# Fitting a helical minibinder to a DUF2750 protein

An aspartate sits in a loop between two strands of the target, a DUF2750 domain-containing protein from Sphingobacteriaceae. It offers the starting design, an 83-residue minibinder, both a charge to pair with and a backbone to hydrogen-bond to.

Target sequence: MLFKKLFSKREYARIDYTTLHNYRNKEKYFVRLKPWDWLSEKEIYVASVLNDKPTMITMHFWSQEIYLNANGEITVTELFSIAEKQYLDCRMDVPKDLDLVLIDSLERLENELKIIEFMDEKTELPFELQTPMSKQIKD

Starting design: MTQEEKEELAKEILSIIKEGIKLVDENPDAIPEAMAYIKGAQLILRYYLKVLAKEGYEEEKLLSAYELADSLKDKAIETIKNN

Backbone model:
């Protein structure tokens, strides 16, 4: 029995997603509030007005991925599943604090930067928020 | 300034922005990271001009937007020259 247990790779994993489980917005959708564009092949920026000044906002990987998914079509719980799948698709262990990281990023985007909003229902974004700003240029 | 004068200034600011964007688009390889940043700032200023229009063009903000548009265009020209 003990010898067999020492060679078992079976792990009785119970990843505690306490932060997600207790999150008030876990079943809410979320939407972009500001236009955006690609700054490079891998980075976006968000056009905002902070303290009455035009501002370019750039952000780290998960905040950027959240913003790109902020189309009103997925919930926070579904966002977590998408992020989890990204790790699994790369054959990486899912970080045990993934829910904390994502929720901290969501809250910063809503409360500090004020560039997303939570919605009770699926919401269709206007063209100006779906499409990168450079693709919106008219004559 | 009158409302009509503010609207004409806003059109001029947009014209300067368009000229600056054209300079970037015609010279994308001059210093690629700098040109990308300059274009991004120009697009943000165009968005900001729409915000100002919704709020009723405040004269001081509109004059500041003009100066910024001119500065961004000049920075595009300078970046091209330093290539």
């Amino acid at each position: 029995m003990l010898f067999k247990k020492l060679f078992s790779k079976r792990e009785y994993a119970r990843i505690d997603y306490t932060t997600l489980h207790n999150y008030r917005n876990k079943e809410k959708y979320f939407v972009r509030l500001k236009p955006w564009d690609w700054l490079s092949e891998k980075e976006i920026y968000v056009a905002s007005v902070l303290n009455d000044k035009p501002t370019m906002i750039t952000m780290h990987f998960w905040s950027q991925e959240i913003y790109l998914n902020a189309n009103g079509e997925i919930t926070v719980t579904e966002l977590f599943s998408i992020a989890e799948k990204q790790y699994l698709d790369c054959r990486m262990d899912v970080p045990k604090d993934l829910d904390l990281v994502l929720i901290d990023s969501l809250e910063r985007l809503e409360n500090e930067l004020k560039i997303i909003e939570f919605m009770d229902e699926k919401t269709e974004l206007p063209f100006e928020l779906q499409t990168p700003m450079s693709k919106q240029i008219k004559d | 300034m009158t409302q009509e004068e503010k609207e004409e200034l806003a059109k001029e600011i947009l014209s300067i922005i368009k000229e600056g964007i054209k300079l970037v688009d015609e010279n994308p390889d001059a210093i690629p990271e700098a040109m990308a940043y300059i274009k991004g700032a120009q697009l943000i200023l165009r968005y900001y001009l729409k915000v100002l229009a919704k709020e009723g063009y405040e004269e001081e903000k509109l004059l500041s937007a003009y100066e910024l548009a001119d500065s961004l265009k000049d920075k595009a020209i300078e970046t091209i020259k330093n290539n």

None of these binders has been made or assayed, so every structure and outcome here is a computed prediction.

That aspartate is the target's Asp52, which forms a salt bridge with the binder's Lys61. Most other contacts come from the binder's second helix, which lies across the target's strands and reaches a helix bearing Met133 and Ser134. Mutations always refer to the binder. Each design is built on, and compared with, the best so far, called the working design.

## The face of the second helix

The first design combines Leu43Phe, Ile44Met, Arg46Lys and Tyr48Leu, and predicted binding is far weaker. No reliable pose emerges. Originally, Leu43 rests on the target's Met133 and Ser134, Ile44 covers its Tyr45, Ala47 and Pro54 through Met56, and Arg46 and Tyr48 hydrogen-bond to its backbone. Leucine cannot reproduce a tyrosine's side-chain hydrogen bond, though any of the four mutations could be responsible.

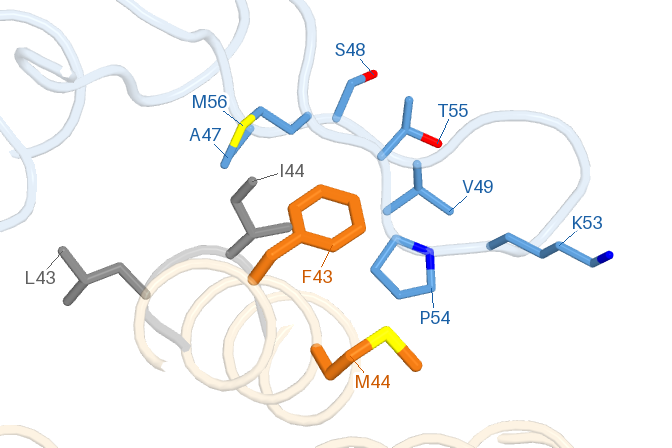
Ile44Met and Leu43Phe laid onto the earlier pose near the target's Ala47, Pro54 and Met56, with old side chains gray, new ones orange and target residues blue. These views use one predicted model apiece and draw its polar contacts as dashes; some don't hold up in repeat predictions, and the text doesn't count them.

Ile44Val, Arg46Ala, Tyr48Arg and Val51Gln together are predicted to destabilize the complex severely. Again the binder's placement is uncertain. Tyr48 and, lightly, Val51 had met the target's Val49, so polar replacements may suit that greasy spot poorly. Alanine also lacks the reach for Arg46's hydrogen bond to the target's Met133.

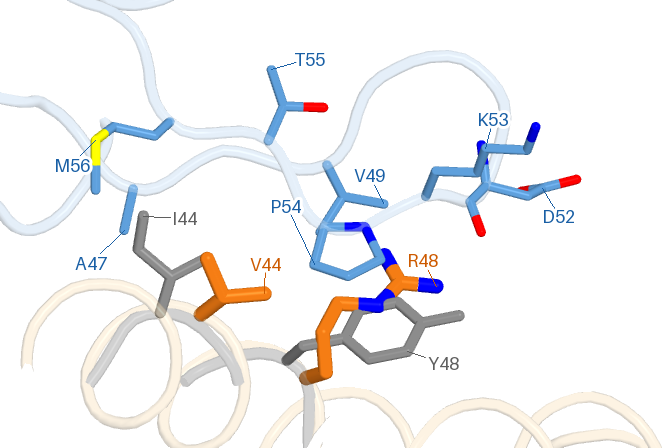
Ile44Val and Tyr48Arg superimposed on the earlier pose, beside the target's Val49, Asp52 and Pro54.

With Ala36Thr, Arg46Trp, Tyr47Ser and Tyr48Trp, the design is far inferior by the score. There is no dependable pose to inspect. Serine removes the ring that lay against the target's Pro35 and Ala47, while the tryptophans add bulk where hydrogen bonds had formed. Either change could plausibly spoil the fit.

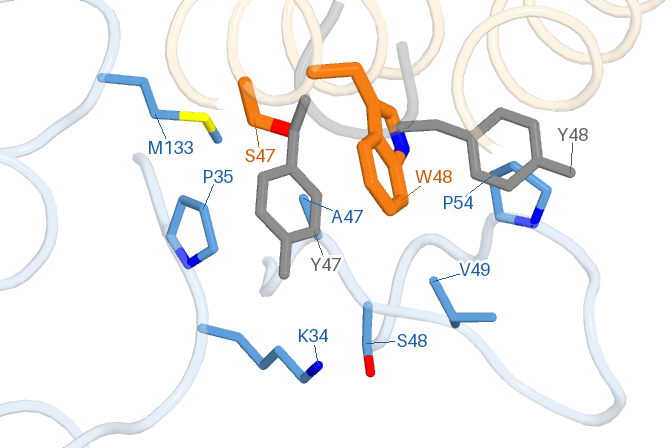
Tyr47Ser and Tyr48Trp with the target's Pro35, Ala47, Val49 and Pro54.

Tyr47Leu alone makes predicted binding much weaker. The binder no longer settles convincingly on the target, and this time a single mutation is responsible. Aromatic rings stack well on prolines, so the likely inference is that branched leucine cannot replace the flat tyrosine against the target's Pro35. The starting sequence remains the working design.

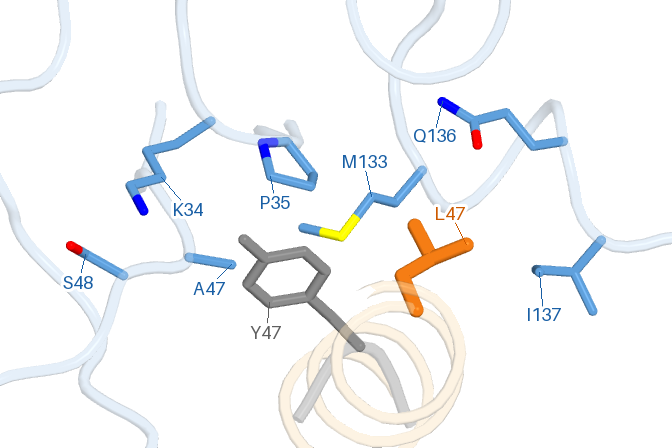
Tyr47Leu near the target's Lys34, Pro35 and Ala47.

## The third helix and the edges of the site

Asp70Asn, in the binder's third helix, is predicted to stabilize the complex. Neither side chain makes steady contact with the target, although Tyr48 gains packing against the target's Asp52. Removing a negative charge may act indirectly, but the contacts do not reveal how. Asn70 enters the working design.

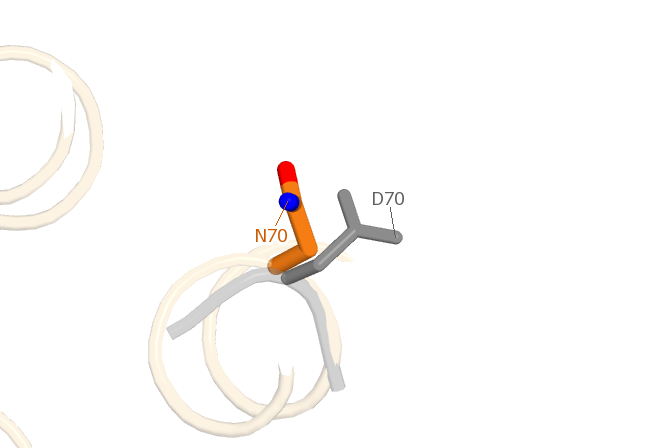
Asp70Asn, with no target residue near enough to be drawn.

Next come Ile21Pro, Tyr37Leu, Leu43Phe and Ile44Met, which prove far inferior by the score. Met44 keeps isoleucine's partners, but Leu37 loses the target's Met56. Phe43 holds only Ser134, where leucine also reached the target's Met133 and Ile137, and Tyr48 gives up its new packing. Proline may additionally distort the first helix. A new hydrogen bond from Gly40's backbone to the target's Tyr45 evidently does not compensate.

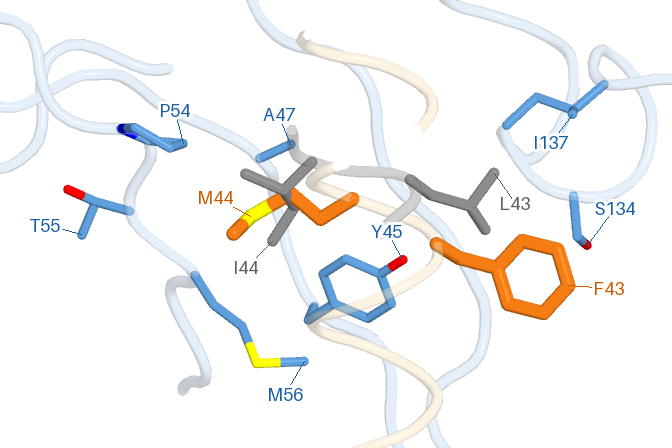
Ile44Met and Leu43Phe among the target's Tyr45, Met56, Ser134 and Ile137.

On its own, Tyr37Arg is predicted to destabilize the complex greatly. The tyrosine had covered the target's Leu39 and Met56, and with arginine no trustworthy pose appears. In this sequence, at least, a flexible charged side chain seems a poor substitute over those hydrophobic residues.

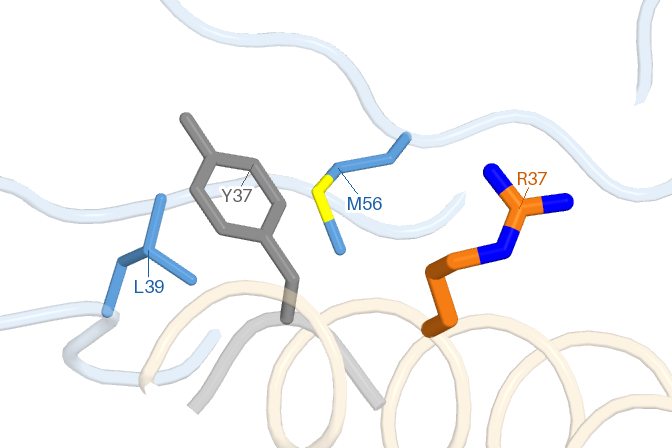
Tyr37Arg laid onto the earlier pose, next to the target's Leu39 and Met56.

Predicted binding falls sharply with Lys39His, Gly40Phe, Ile44Ser and Arg46Met. The binder shifts on the target. Gly40 had just grazed the target's Tyr45 and Met56, whereas Phe40 presses on its Asp37 and Tyr45. Ser44 makes only glancing contacts, and Met46 makes no steady ones. The added ring may push the helix aside while serine leaves too little to anchor it.

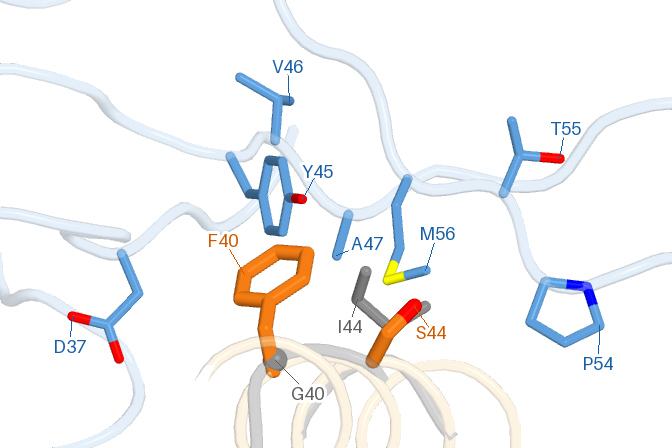
Ile44Ser and Gly40Phe with the target's Asp37, Tyr45, Pro54 and Met56.

Leu68Trp leaves predicted binding essentially unchanged. From the third helix, tryptophan lies against the target's Pro54, which leucine only brushed, but Tyr48 loses its packing on the target's Asp52. The gain and loss may cancel, and the working design keeps Leu68.

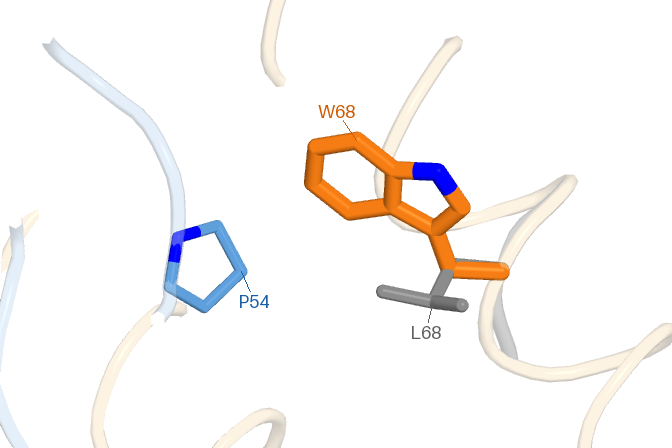
Leu68Trp beside the target's Pro54.

## Between the target's helix and its strands

A design carrying Leu43Gln, Ile44Leu, Arg46Ile and Leu68Ala is inferior by the score. Gln43 retains leucine's partners, and Ile46 sits more firmly on the target's Ile137. However, Leu44 misses the target's Tyr45 and Met56, Ala68 falls short of its Pro54, and Tyr48 no longer packs on its Asp52. Thinner coverage of the strands is a plausible cause, even with Gly40's backbone now bonding to the target's Tyr45.

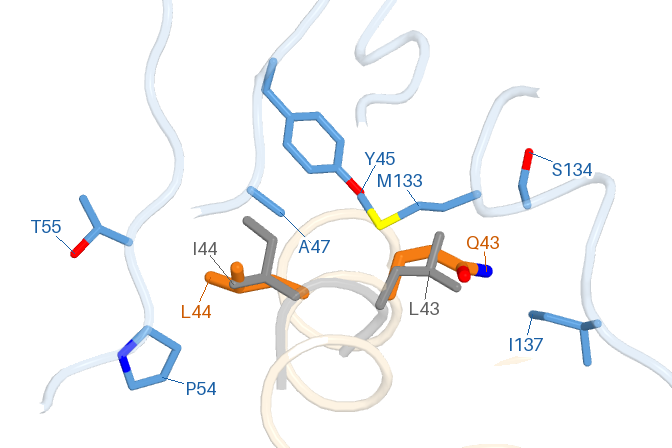
Ile44Leu and Leu43Gln near the target's Ala47, Pro54, Met133 and Ile137.

Leu43Met scores about level with the working design. Methionine stays on the target's Met133 and Ile137 while letting go of Ser134, which suggests that either medium-sized hydrophobic side chain serves here. Leu43 is retained.

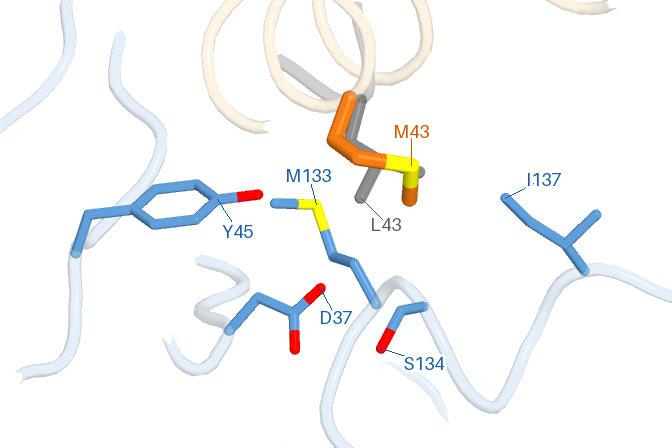
Leu43Met with the target's Met133, Ser134 and Ile137.

Combining Ala36Arg, Tyr37Asn, Leu43Phe and Tyr47Lys gives far weaker predicted binding. The model cannot place this binder with confidence. Both tyrosines had already proved sensitive when replaced singly, and losing their cover of the target's Leu39, Met56 and Pro35 could be explanation enough.

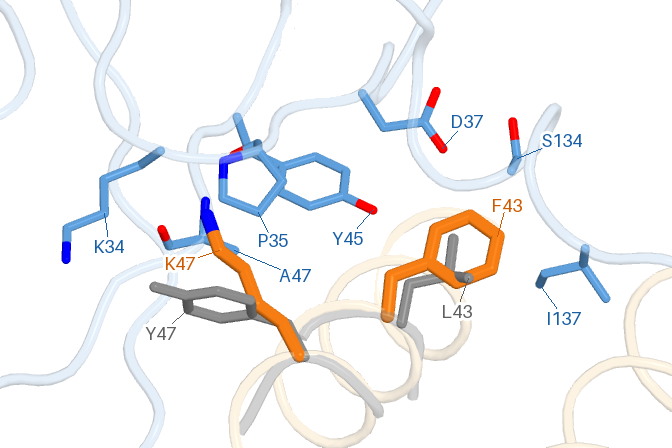
Tyr47Lys and Leu43Phe overlaid on the earlier pose, near the target's Pro35, Ala47 and Ile137.

## The strand surface around Pro54 and Met56

Ile31Met, Tyr37Arg, Ile44Thr and Glu58Asp yield a design that is superior by the score. Met31 and Asp58 lie in loops and, like their predecessors, have no steady target contact. Arg37 keeps the target's Leu39 but loses its Met56. Thr44, branched near the backbone like isoleucine, holds the target's Ala47, Pro54, Thr55 and Met56 while releasing Tyr45.

These contacts do not explain the gain. Tyr37Arg alone was very costly, so its effect apparently depends on the accompanying mutations, and no single one can take the credit. All four join Asn70 in the working design.

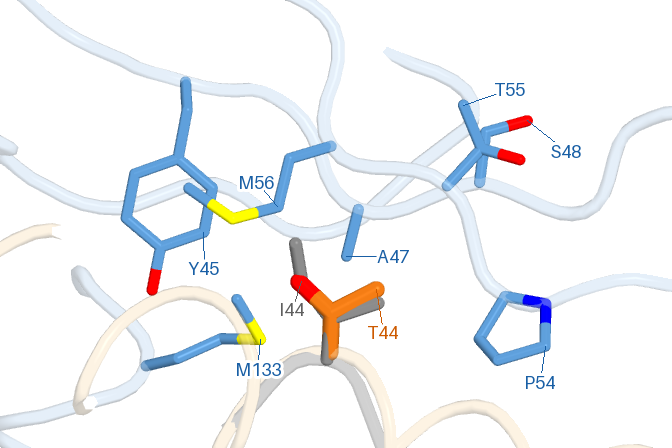
Ile44Thr among the target's Tyr45, Ala47, Pro54, Thr55 and Met56.

Leu23Ile, Gly40Arg, Thr44Met and Ala53Val are predicted to destabilize the complex heavily. Binder positions 23 and 53 stay clear of the target. Arg40 now leans on the target's Leu39 and Tyr45, and Met44 trades its Ala47 for Tyr45. Two long side chains on successive helical turns may crowd a surface that glycine and threonine approached closely.

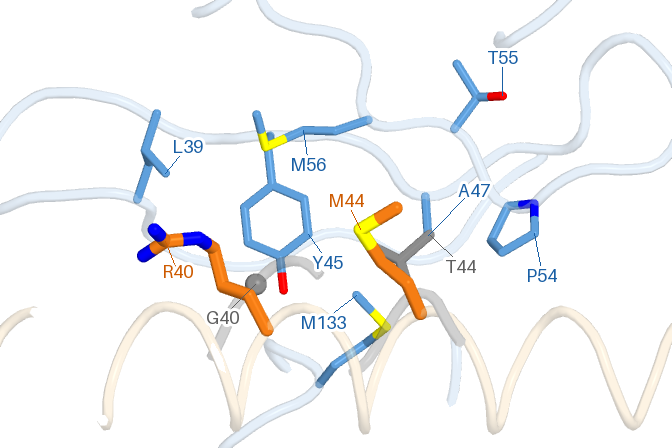
Thr44Met and Gly40Arg with the target's Leu39, Tyr45, Ala47 and Met56.

Tyr47Leu, applied to the updated working design, is far inferior by the score. Here a pose survives: leucine still meets the target's Pro35 and Ala47 but misses Ser48, and Thr44 loses the target's Met56. The tyrosine therefore seems to supply reach and to help seat the neighboring turn of helix.

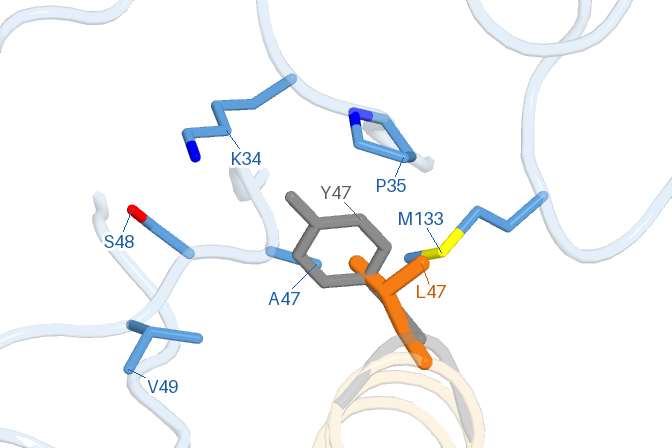
Tyr47Leu beside the target's Pro35, Ala47 and Ser48.

## From the second helix to the Asp52 loop

With Lys39Arg, Thr44Leu, Leu45Ala and Lys61Arg, predicted binding is much weaker. The contacts offer little explanation. Leu44 keeps threonine's partners, Arg61 preserves the salt bridge to the target's Asp52, Arg39 remains peripheral, and Gly40's backbone gains a hydrogen bond to the target's Tyr45. Ala45 loses a light touch on the target's Pro54 and might weaken the binder's own packing.

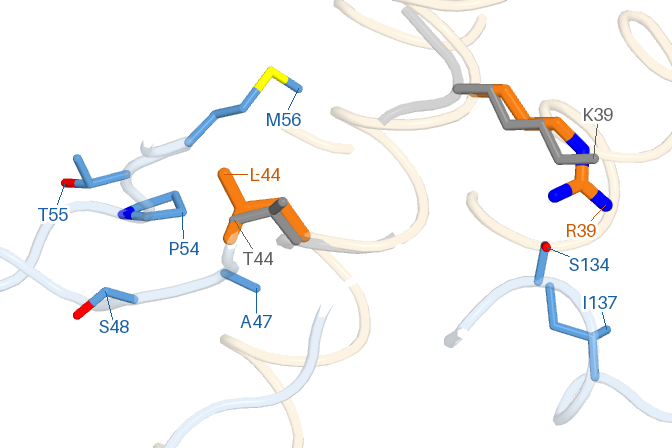
Thr44Leu and Lys39Arg near the target's Ala47, Pro54, Ser134 and Ile137.

Gly40Ile, Ala41Gly, Leu43His and Tyr48Asp make the design markedly inferior by the score. No credible pose is found. Aspartate would replace the ring that covered the target's Val49 and Pro54 with a negative charge near its Asp52. Bulk at binder position 40, a helix-loosening glycine and a polar histidine could all add to the cost.

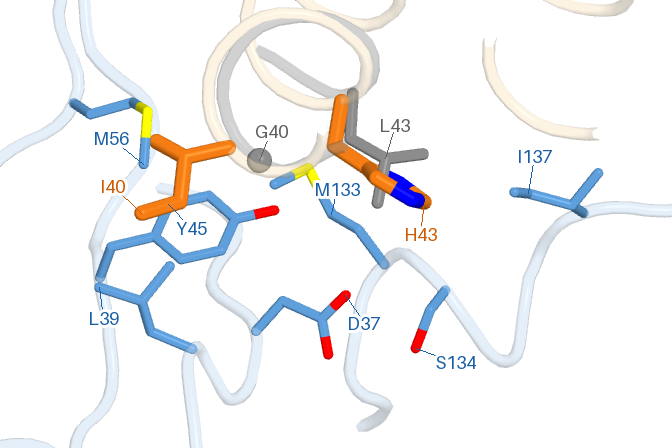
Leu43His and Gly40Ile laid onto the earlier pose, near the target's Tyr45, Met56 and Met133.

## What this target asks of a binder

The best design overall carries Ile31Met, Tyr37Arg, Ile44Thr, Glu58Asp and Asp70Asn. It is far superior to the start by the score, and its interface is predicted with confidence.

Final design: MTQEEKEELAKEILSIIKEGIKLVDENPDAMPEAMARIKGAQLTLRYYLKVLAKEGYDEEKLLSAYELANSLKDKAIETIKNN

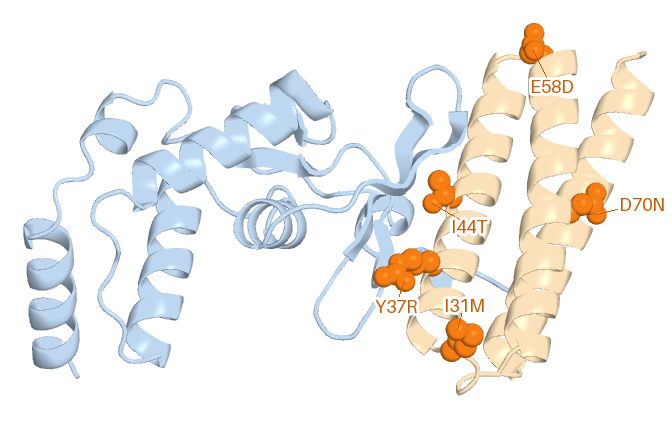
The whole final complex, with the target pale blue, the binder pale orange and side chains that differ from the start as orange spheres.

The predictions favor a helix presenting two adjacent tyrosines. Tyr47, against the target's Pro35, Ala47 and Ser48, has the clearest support, since leucine costs heavily in both backgrounds. Tyr48 covers the target's Val49 and Pro54 and hydrogen-bonds to the backbone of its Asp52, whose charge pairs with the binder's Lys61. Neither Tyr48 nor Lys61 is ever mutated alone, so their importance is less certain.

Binder position 43 suits leucine or methionine against the target's Met133 and Ile137. At position 44, threonine or isoleucine covers the strand surface around the target's Pro54 and Met56. Position 37 needs to reach the target's Leu39, with arginine favored only alongside its companion mutations. Ile21, Ala36 and Val51 add hydrophobic contacts around the binder's rim.

The predictions argue against replacing Tyr47 or Tyr48, enlarging Gly40, or putting phenylalanine at position 43, although only the Tyr47 lesson rests on single mutations. They also caution against judging by contacts alone: Asn70 helps without steadily touching the target, while several designs add contacts and still have weaker predicted binding.